Fitting a nanobody to an amidotransferase domain

This site mixes aromatic and aliphatic side chains with charged ones, so a binder must cover greasy surface without stranding the polar groups beside it. The target is an Asn/Gln amidotransferase domain-containing protein from fabids. All structures and binding changes here are computed, not measured.

Target: MILLTEFSIHVAEFFDATIAKGADVKLATNWIMGDIAAYMKNEKVSINDIKLNPQELAELIASIKGGTISVKIGKEIVDPAHIEKMVDKVLSENPKQLEQYRAGKTKIQGFFAGQVMKLSKGKANPGLLNKILQQKLNATS

Starting nanobody: QVQLQESGGGLVQPGGSLRLSCAASGTSIKYSLMGWYRQAPGKERELVASIFSRAGIGYAESVEGRFTISRDNVKNTLYLQMNSLKPEDTAMYYCRDFLRGSWGQGTQVTVSS

Co-folded model of the target and the binder:
């Protein structure tokens, strides 16, 4: 059994190296403390056994546009129907912004995404949210 | 030892669809970071899509809105649904298990009129 302080030091070093390679701090925290930690626990391996190094993780984070890790919130909302209901509510409650979007101000999509994230208390999957939101904004005529 | 086997590639017309499968054996992909890469002739291998066990999904800008990555933990299989295919999507497609460092052998996708 590796001592807890030794385990924490190796994980902290991995995290620091990932940040040093330019990774977003929030995403790196979520992936290392969430997905990678869960992998290590279930496979009974340590950070030194992981074949994804800090440089590769940083590149992965940089290459995945809009990816957000919601590990700390517990149950992430990934049901498309549930997210769709929240999108519909946000669109119905913000008619001025919807008018602006349809008049060509497509940057307003970020406003809607932010409102859905607020409504979901940060639990909505960001990639799925943006996909559904774009579908709804482009499909109504 | 983890082994990844891709299938589902082929020749398709522009605007068409294909679904790629990556069957994993030797261990569960449930808790791993999985992804799809592609390598077009004369180009570097590039990341196309990735999926985490806790609902993190990412796509390259060039395929966002057209491709969908998914995972079936019962069948231990990773999928890539590719819609609205374009000639520039022509490439060898590879499945990867990032945490174990495993690659599949690849499956060819050719989009040509």
């Amino acid at each position: 059994m590796i001592l807890l302080t030794e385990f924490s030091i190796h994980v902290a070093e991995f995290f620091d190296a990932t940040i040093a390679k330019g990774a977003d701090v929030k995403l790196a925290t979520n992936w290392i403390m969430g997905d990678i930690a869960a992998y290590m626990k279930n496979e009974k391996v340590s950070i030194n056994d992981i074949k994804l190094n800090p440089q590769e993780l940083a590149e992965l984070i940089a290459s995945i546009k809009g990816g957000t890790i919601s590990v700390k919130i517990g149950k992430e909302i990934v049901d498309p129907a549930h997210i769709e209901k929240m999108v519909d509510k946000v669109l119905s409650e913000n008619p001025k912004q919807l008018e602006q979007y349809r008049a060509g101000k497509t940057k307003i999509q970020g406003f809607f995404a932010g409102q859905v994230m607020k409504l979901s208390k940060g639990k909505a999957n960001p990639g799925l949210l943006n996909k559904i939101l774009q579908q709804k904004l482009n499909a109504t005529s | 030892q983890v082994q990844l086997q891709e299938s589902g590639g082929g020749l398709v017309q522009p605007g068409g669809s294909l679904r790629l499968s990556c069957a994993a054996s030797g261990t569960s992909i449930k808790y791993s970071l999985m992804g799809w890469y592609r390598q077009a002739p004369g180009k570097e291998r590039e990341l196309v899509a990735s999926i985490f066990s806790r609902a993190g999904i990412g796509y390259a800008e060039s395929v966002e809105g057209r491709f969908t990555i998914s995972r079936d933990n019962v069948k231990n299989t990773l999928y890539l649904q590719m819609n609205s295919l374009k000639p520039e999507d022509t490439a060898m497609y590879y499945c990867r298990d990032f945490l174990r460092g495993s690659w599949g052998q690849g499956t060819q996708v050719t989009v040509s009129s």

Numbering is sequential along each chain, with no antibody scheme. Swaps are always in the binder, and each variant is built on and compared with the template, the best design so far.

1. Y31E and S53F change a CDR1 tyrosine resting on target N42 and a CDR2 serine grazing target D35. Predicted affinity decreases sharply. No reliable pose emerges, so either the new charge or the added bulk could be responsible.

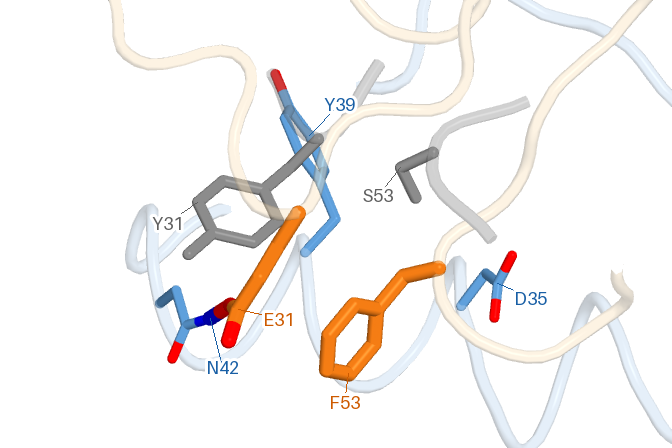
Y31E and S53F near target D35, Y39 and N42, with old side chains gray, new ones orange and target residues blue. In every panel, a dashed line is a polar contact in that particular model; some don't hold up in repeat predictions, and the text doesn't count them.

2. L99I alters a CDR3 leucine that lies against target Y39 and L52 and hydrogen-bonds, backbone to backbone, with target K51. The modelled interaction gets much weaker, and placement becomes uncertain. Isoleucine is equally greasy, so its branching next to the backbone is the likely problem.

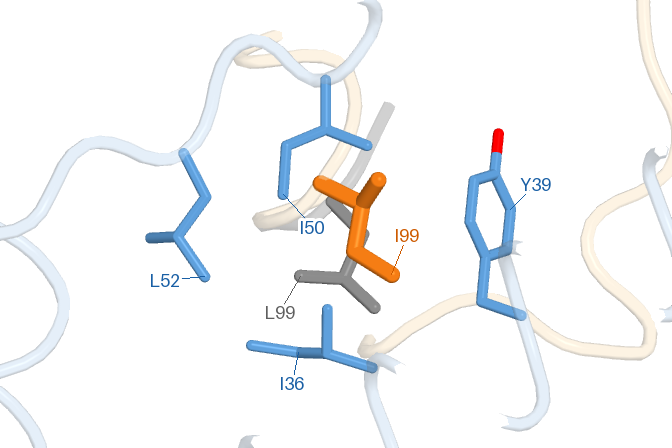
L99I with target I36, Y39, I50 and L52.

3. F52V shrinks the CDR2 ring touching target W31, while L99D replaces that same leucine. The variant underperforms badly in silico and finds no dependable pose. Lost aromatic surface and a carboxylate among hydrophobic neighbours are both plausible costs.

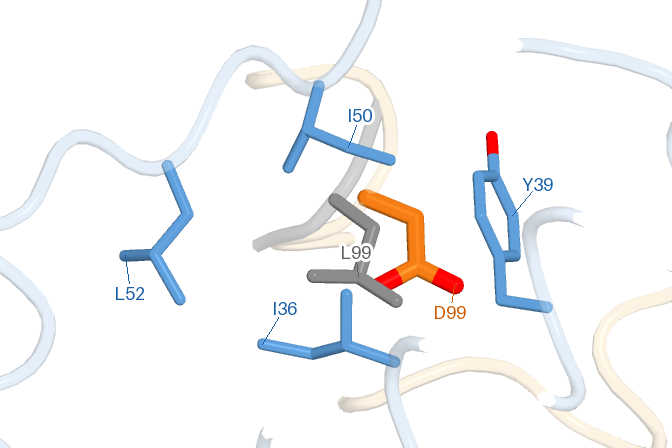
L99D on the earlier pose, with target I36, Y39, I50 and L52.

4. Y31T, R54P and R100H come together. Binder Y31 touches target N42, binder R54 brushes target G34, D35 and G74, and binder R100 lies on target Y39 while salt-bridging target E43. Predicted affinity decreases steeply, with no trustworthy pose. Losing the salt bridge may contribute, but nothing is isolated.

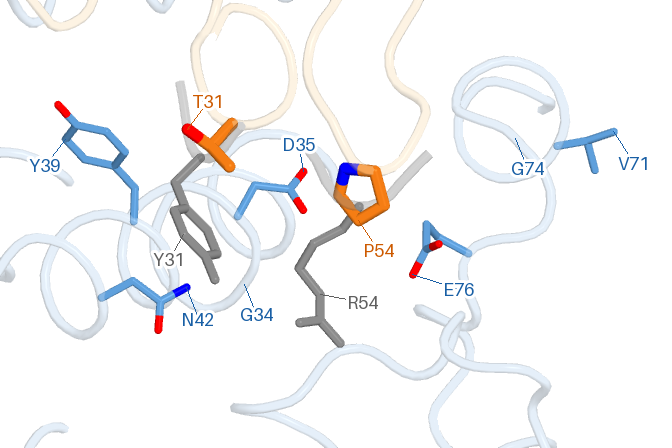
R54P and Y31T near target G34, D35, Y39 and N42.

5. F52Y adds a hydroxyl to the ring on target W31, and R54G removes the arginine skirting target D35. The modelled interaction gets weaker. The pose shifts, binder Y52 touches target W31 and D35, and the glycine backbone hydrogen-bonds to that aspartate. These contacts do not explain the decline.

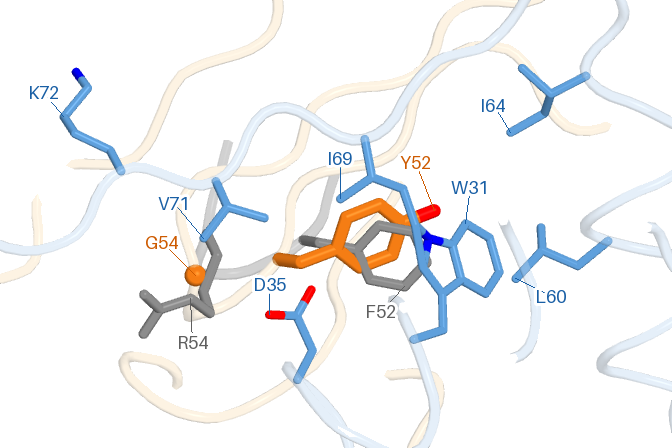
F52Y and R54G near target W31 and D35.

6. S32R and L99F enlarge two residues that touch target Y39, the leucine also reaching target L52. In silico, the pair underperforms by a wide margin. No convincing pose forms; arginine may crowd the serine's spot, though neither swap is tested alone.

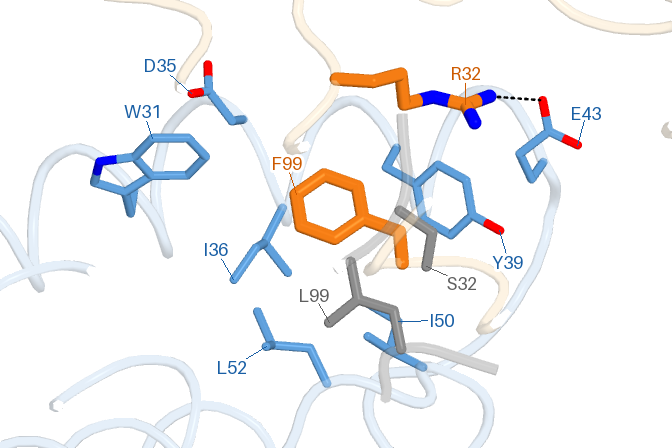
L99F and S32R around target W31, Y39, E43 and L52.

7. Y31F, G56D and L99Y change the tyrosine on target N42, a glycine without steady contacts, and the leucine on target Y39 and L52. Predicted affinity increases, and this becomes the template. In a shifted pose, binder F31 covers target A38, Y39 and N42, while binder D56 only grazes target I64. Binder Y99 keeps the backbone bond, nestles among target W31, I36, Y39, I50 and L52, and hydrogen-bonds to the tryptophan. A ring with a polar tip plausibly suits this pocket, although the swaps share the credit.

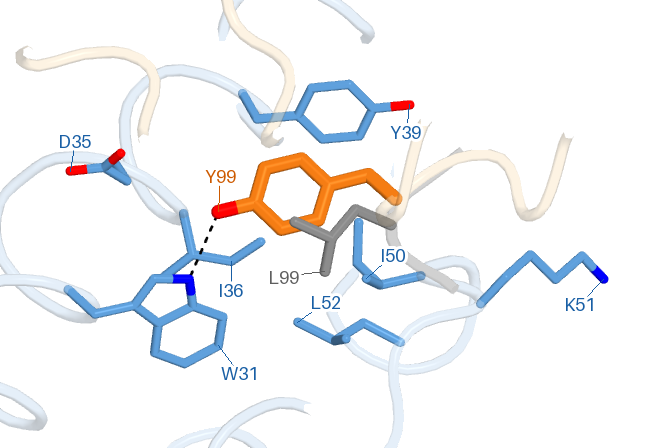
L99Y among target W31, I36, Y39, I50 and L52.

8. Y59H, F98H and R100K replace a tyrosine brushing target S63, a phenylalanine against target L52 and L60, and the arginine paired with target E43. The modelled interaction gets far weaker, leaving the pose unresolved. Polar histidine probably suits the leucines poorly, but the other swaps may contribute.

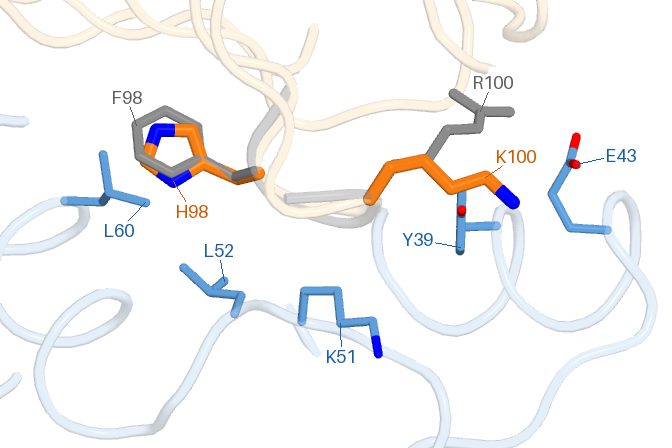
F98H and R100K on the earlier pose, with target Y39, E43, L52 and L60.

9. I57T changes a residue in glancing contact with target I64, and R100K again replaces the partner of target Y39 and E43. This variant underperforms in silico. The threonine has no steady contact, the lysine hydrogen-bonds to target Y39 without the salt bridge, and binder Y99 loses its bond to target W31. Positive charge alone seems insufficient at position 100.

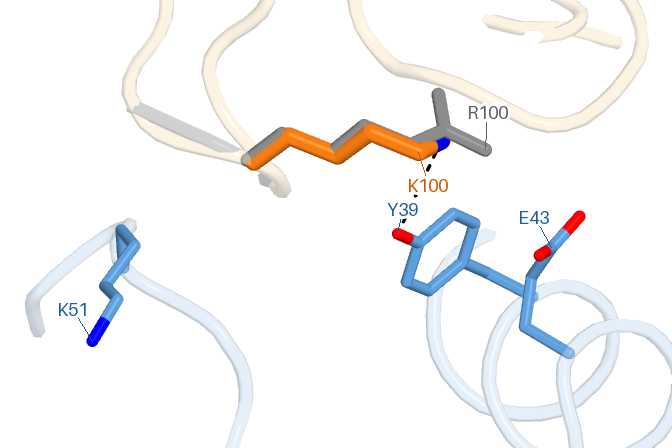
R100K near target Y39, E43 and K51, with the old binder laid onto the new pose.

10. L33F enlarges a CDR1 leucine touching target L60. Predicted affinity increases, so the swap joins the template. The ring spans target L60 and W31, probably covering more hydrophobic surface. Elsewhere, binder Y99 gains a hydrogen bond to target D35 and binder R54 meets target A38, while binder F31 leaves target Y39.

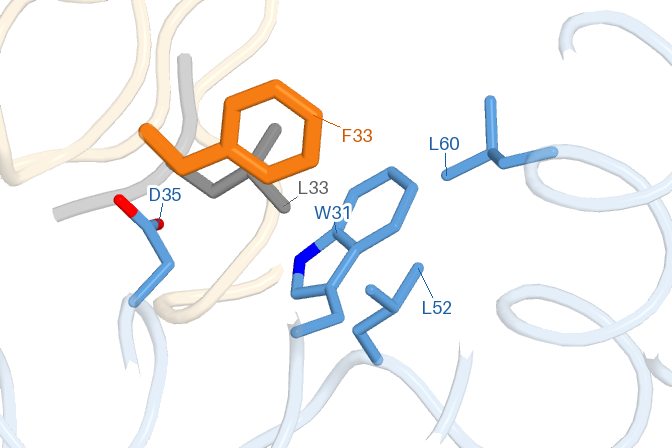
L33F with target W31, D35, L52 and L60.

11. F31L, D56R and Y99N replace the ring on target N42 and E43, an aspartate skimming target K72 to G74, and the pocket tyrosine. The modelled interaction gets much weaker. In a different pose, binder L31 touches target Y39 and N42, and binder R56 salt-bridges target D35. Binder N99 retains only target Y39 and the backbone bond, so the emptied pocket may outweigh the new ion pair.

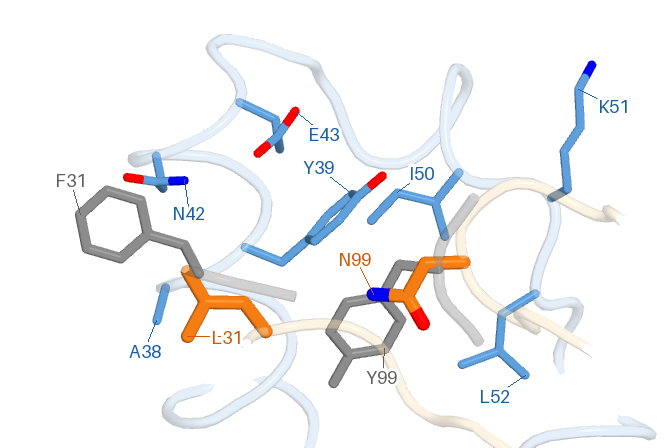
Y99N and F31L near target Y39, N42, I50 and L52.

12. R100H alone replaces the arginine on target Y39 and E43. Predicted affinity decreases greatly. Histidine touches and hydrogen-bonds to the tyrosine, and binder F33 and S53 gain contacts, but the salt bridge disappears. As with lysine, this suggests that arginine's long reach and guanidinium matter.

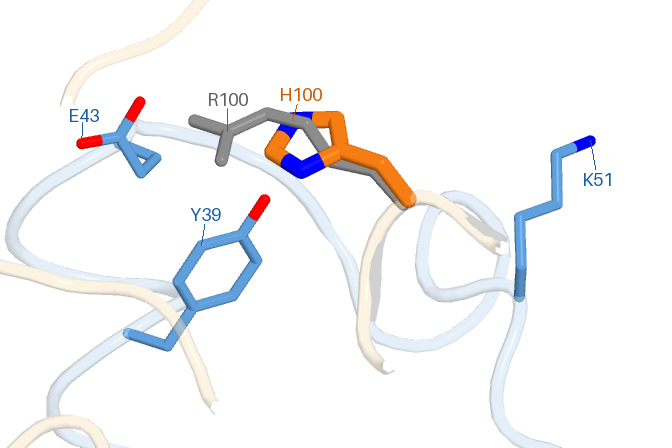
R100H with target Y39, E43 and K51.

13. Y59P, R96G and Y99N alter a residue backbone-bonded to target S70, the arginine salt-bridging target E56, and the pocket tyrosine. The variant underperforms severely in silico, without a credible pose. Each could hurt: proline lacks an amide hydrogen, glycine a charge, and asparagine a ring.

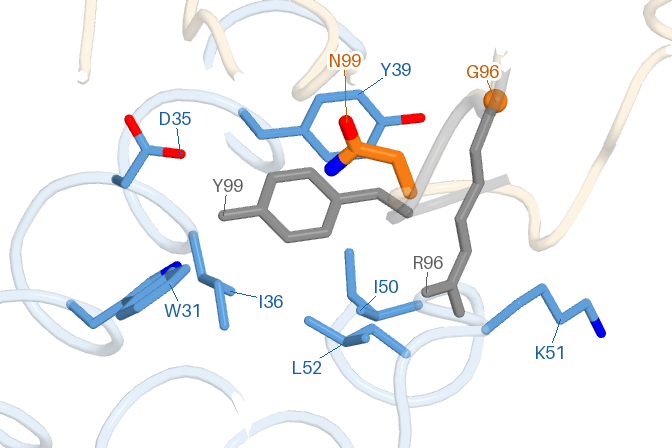
Y99N and R96G on the earlier pose, with target W31, D35, Y39 and L52.

14. R54S and Y59T shorten the arginine now lying along target G34, D35 and A38 and the tyrosine backbone-bonded to target S70. The modelled interaction gets stronger, and both swaps enter the template. Binder S54 merely grazes target D35, while binder T59 keeps the backbone bond. Binder S53 gains a hydrogen bond to that aspartate and binder S32 meets target Y39, though binder F33 leaves target L60. Smaller side chains may let CDR2 settle better.

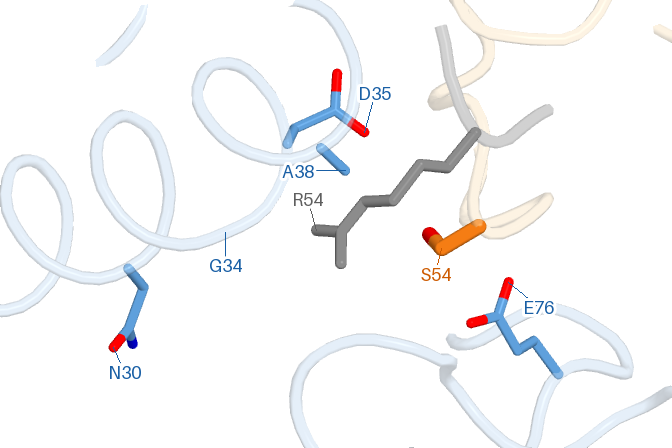
R54S near target G34, D35 and A38.

15. F33Y, F52H and S54K change the two rings on target W31 and the serine beside target D35. Predicted affinity decreases substantially. The pose shifts, yet both rings still touch the tryptophan, binder Y33 reaches target L60, binder H52 hydrogen-bonds to target D35, and the lysine stays peripheral. The contacts offer no clear explanation, though burying more polar rings may be costly.

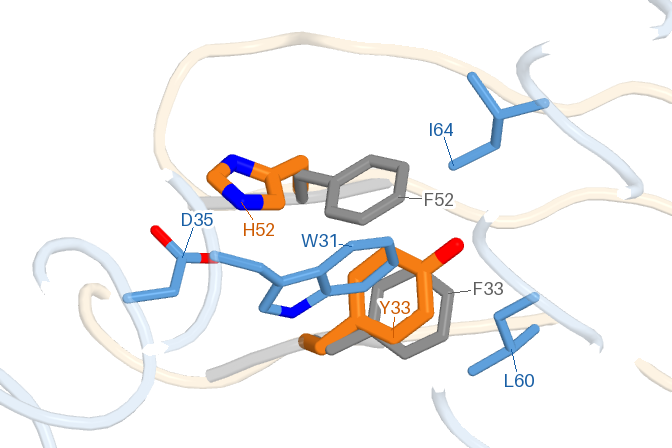
F33Y and F52H near target W31, D35 and L60, with the old binder laid onto the new pose.

The best design is variant 14, carrying Y31F, L33F, R54S, G56D, Y59T and L99Y. It far outperforms the start in silico, with a confidently predicted interface.

Final nanobody: QVQLQESGGGLVQPGGSLRLSCAASGTSIKFSFMGWYRQAPGKERELVASIFSSADIGTAESVEGRFTISRDNVKNTLYLQMNSLKPEDTAMYYCRDFYRGSWGQGTQVTVSS

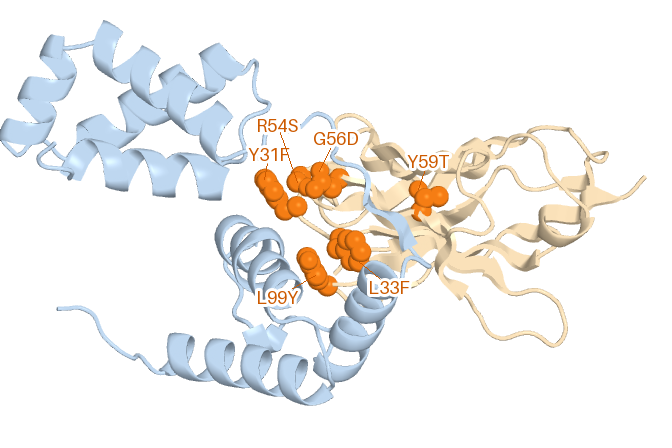
The final complex, target pale blue and binder pale orange, with changed side chains as orange spheres.

The predictions favor an aromatic core with polar anchors. Binder Y99 fills the pocket lined by target I36, Y39, I50 and L52 while hydrogen-bonding to target W31 and D35. Phenylalanines suit binder positions 33 and 52, against target W31, and 98, against target L60. Arginines at binder 96 and 100 pair with target E56 and E43. Small polar residues at binder 53 and 54 sit beside target D35, and the binder backbone at 57, 59 and 61 pairs with target K72, S70 and T68.

The clearest things to avoid, each tested alone, are isoleucine at binder 99 and histidine at 100. Combined swaps also caution against small polar residues at 99, lysine at 100 and more polar rings against the target's tryptophan and leucines. In these models, an extra hydrogen bond often fails to rescue such changes.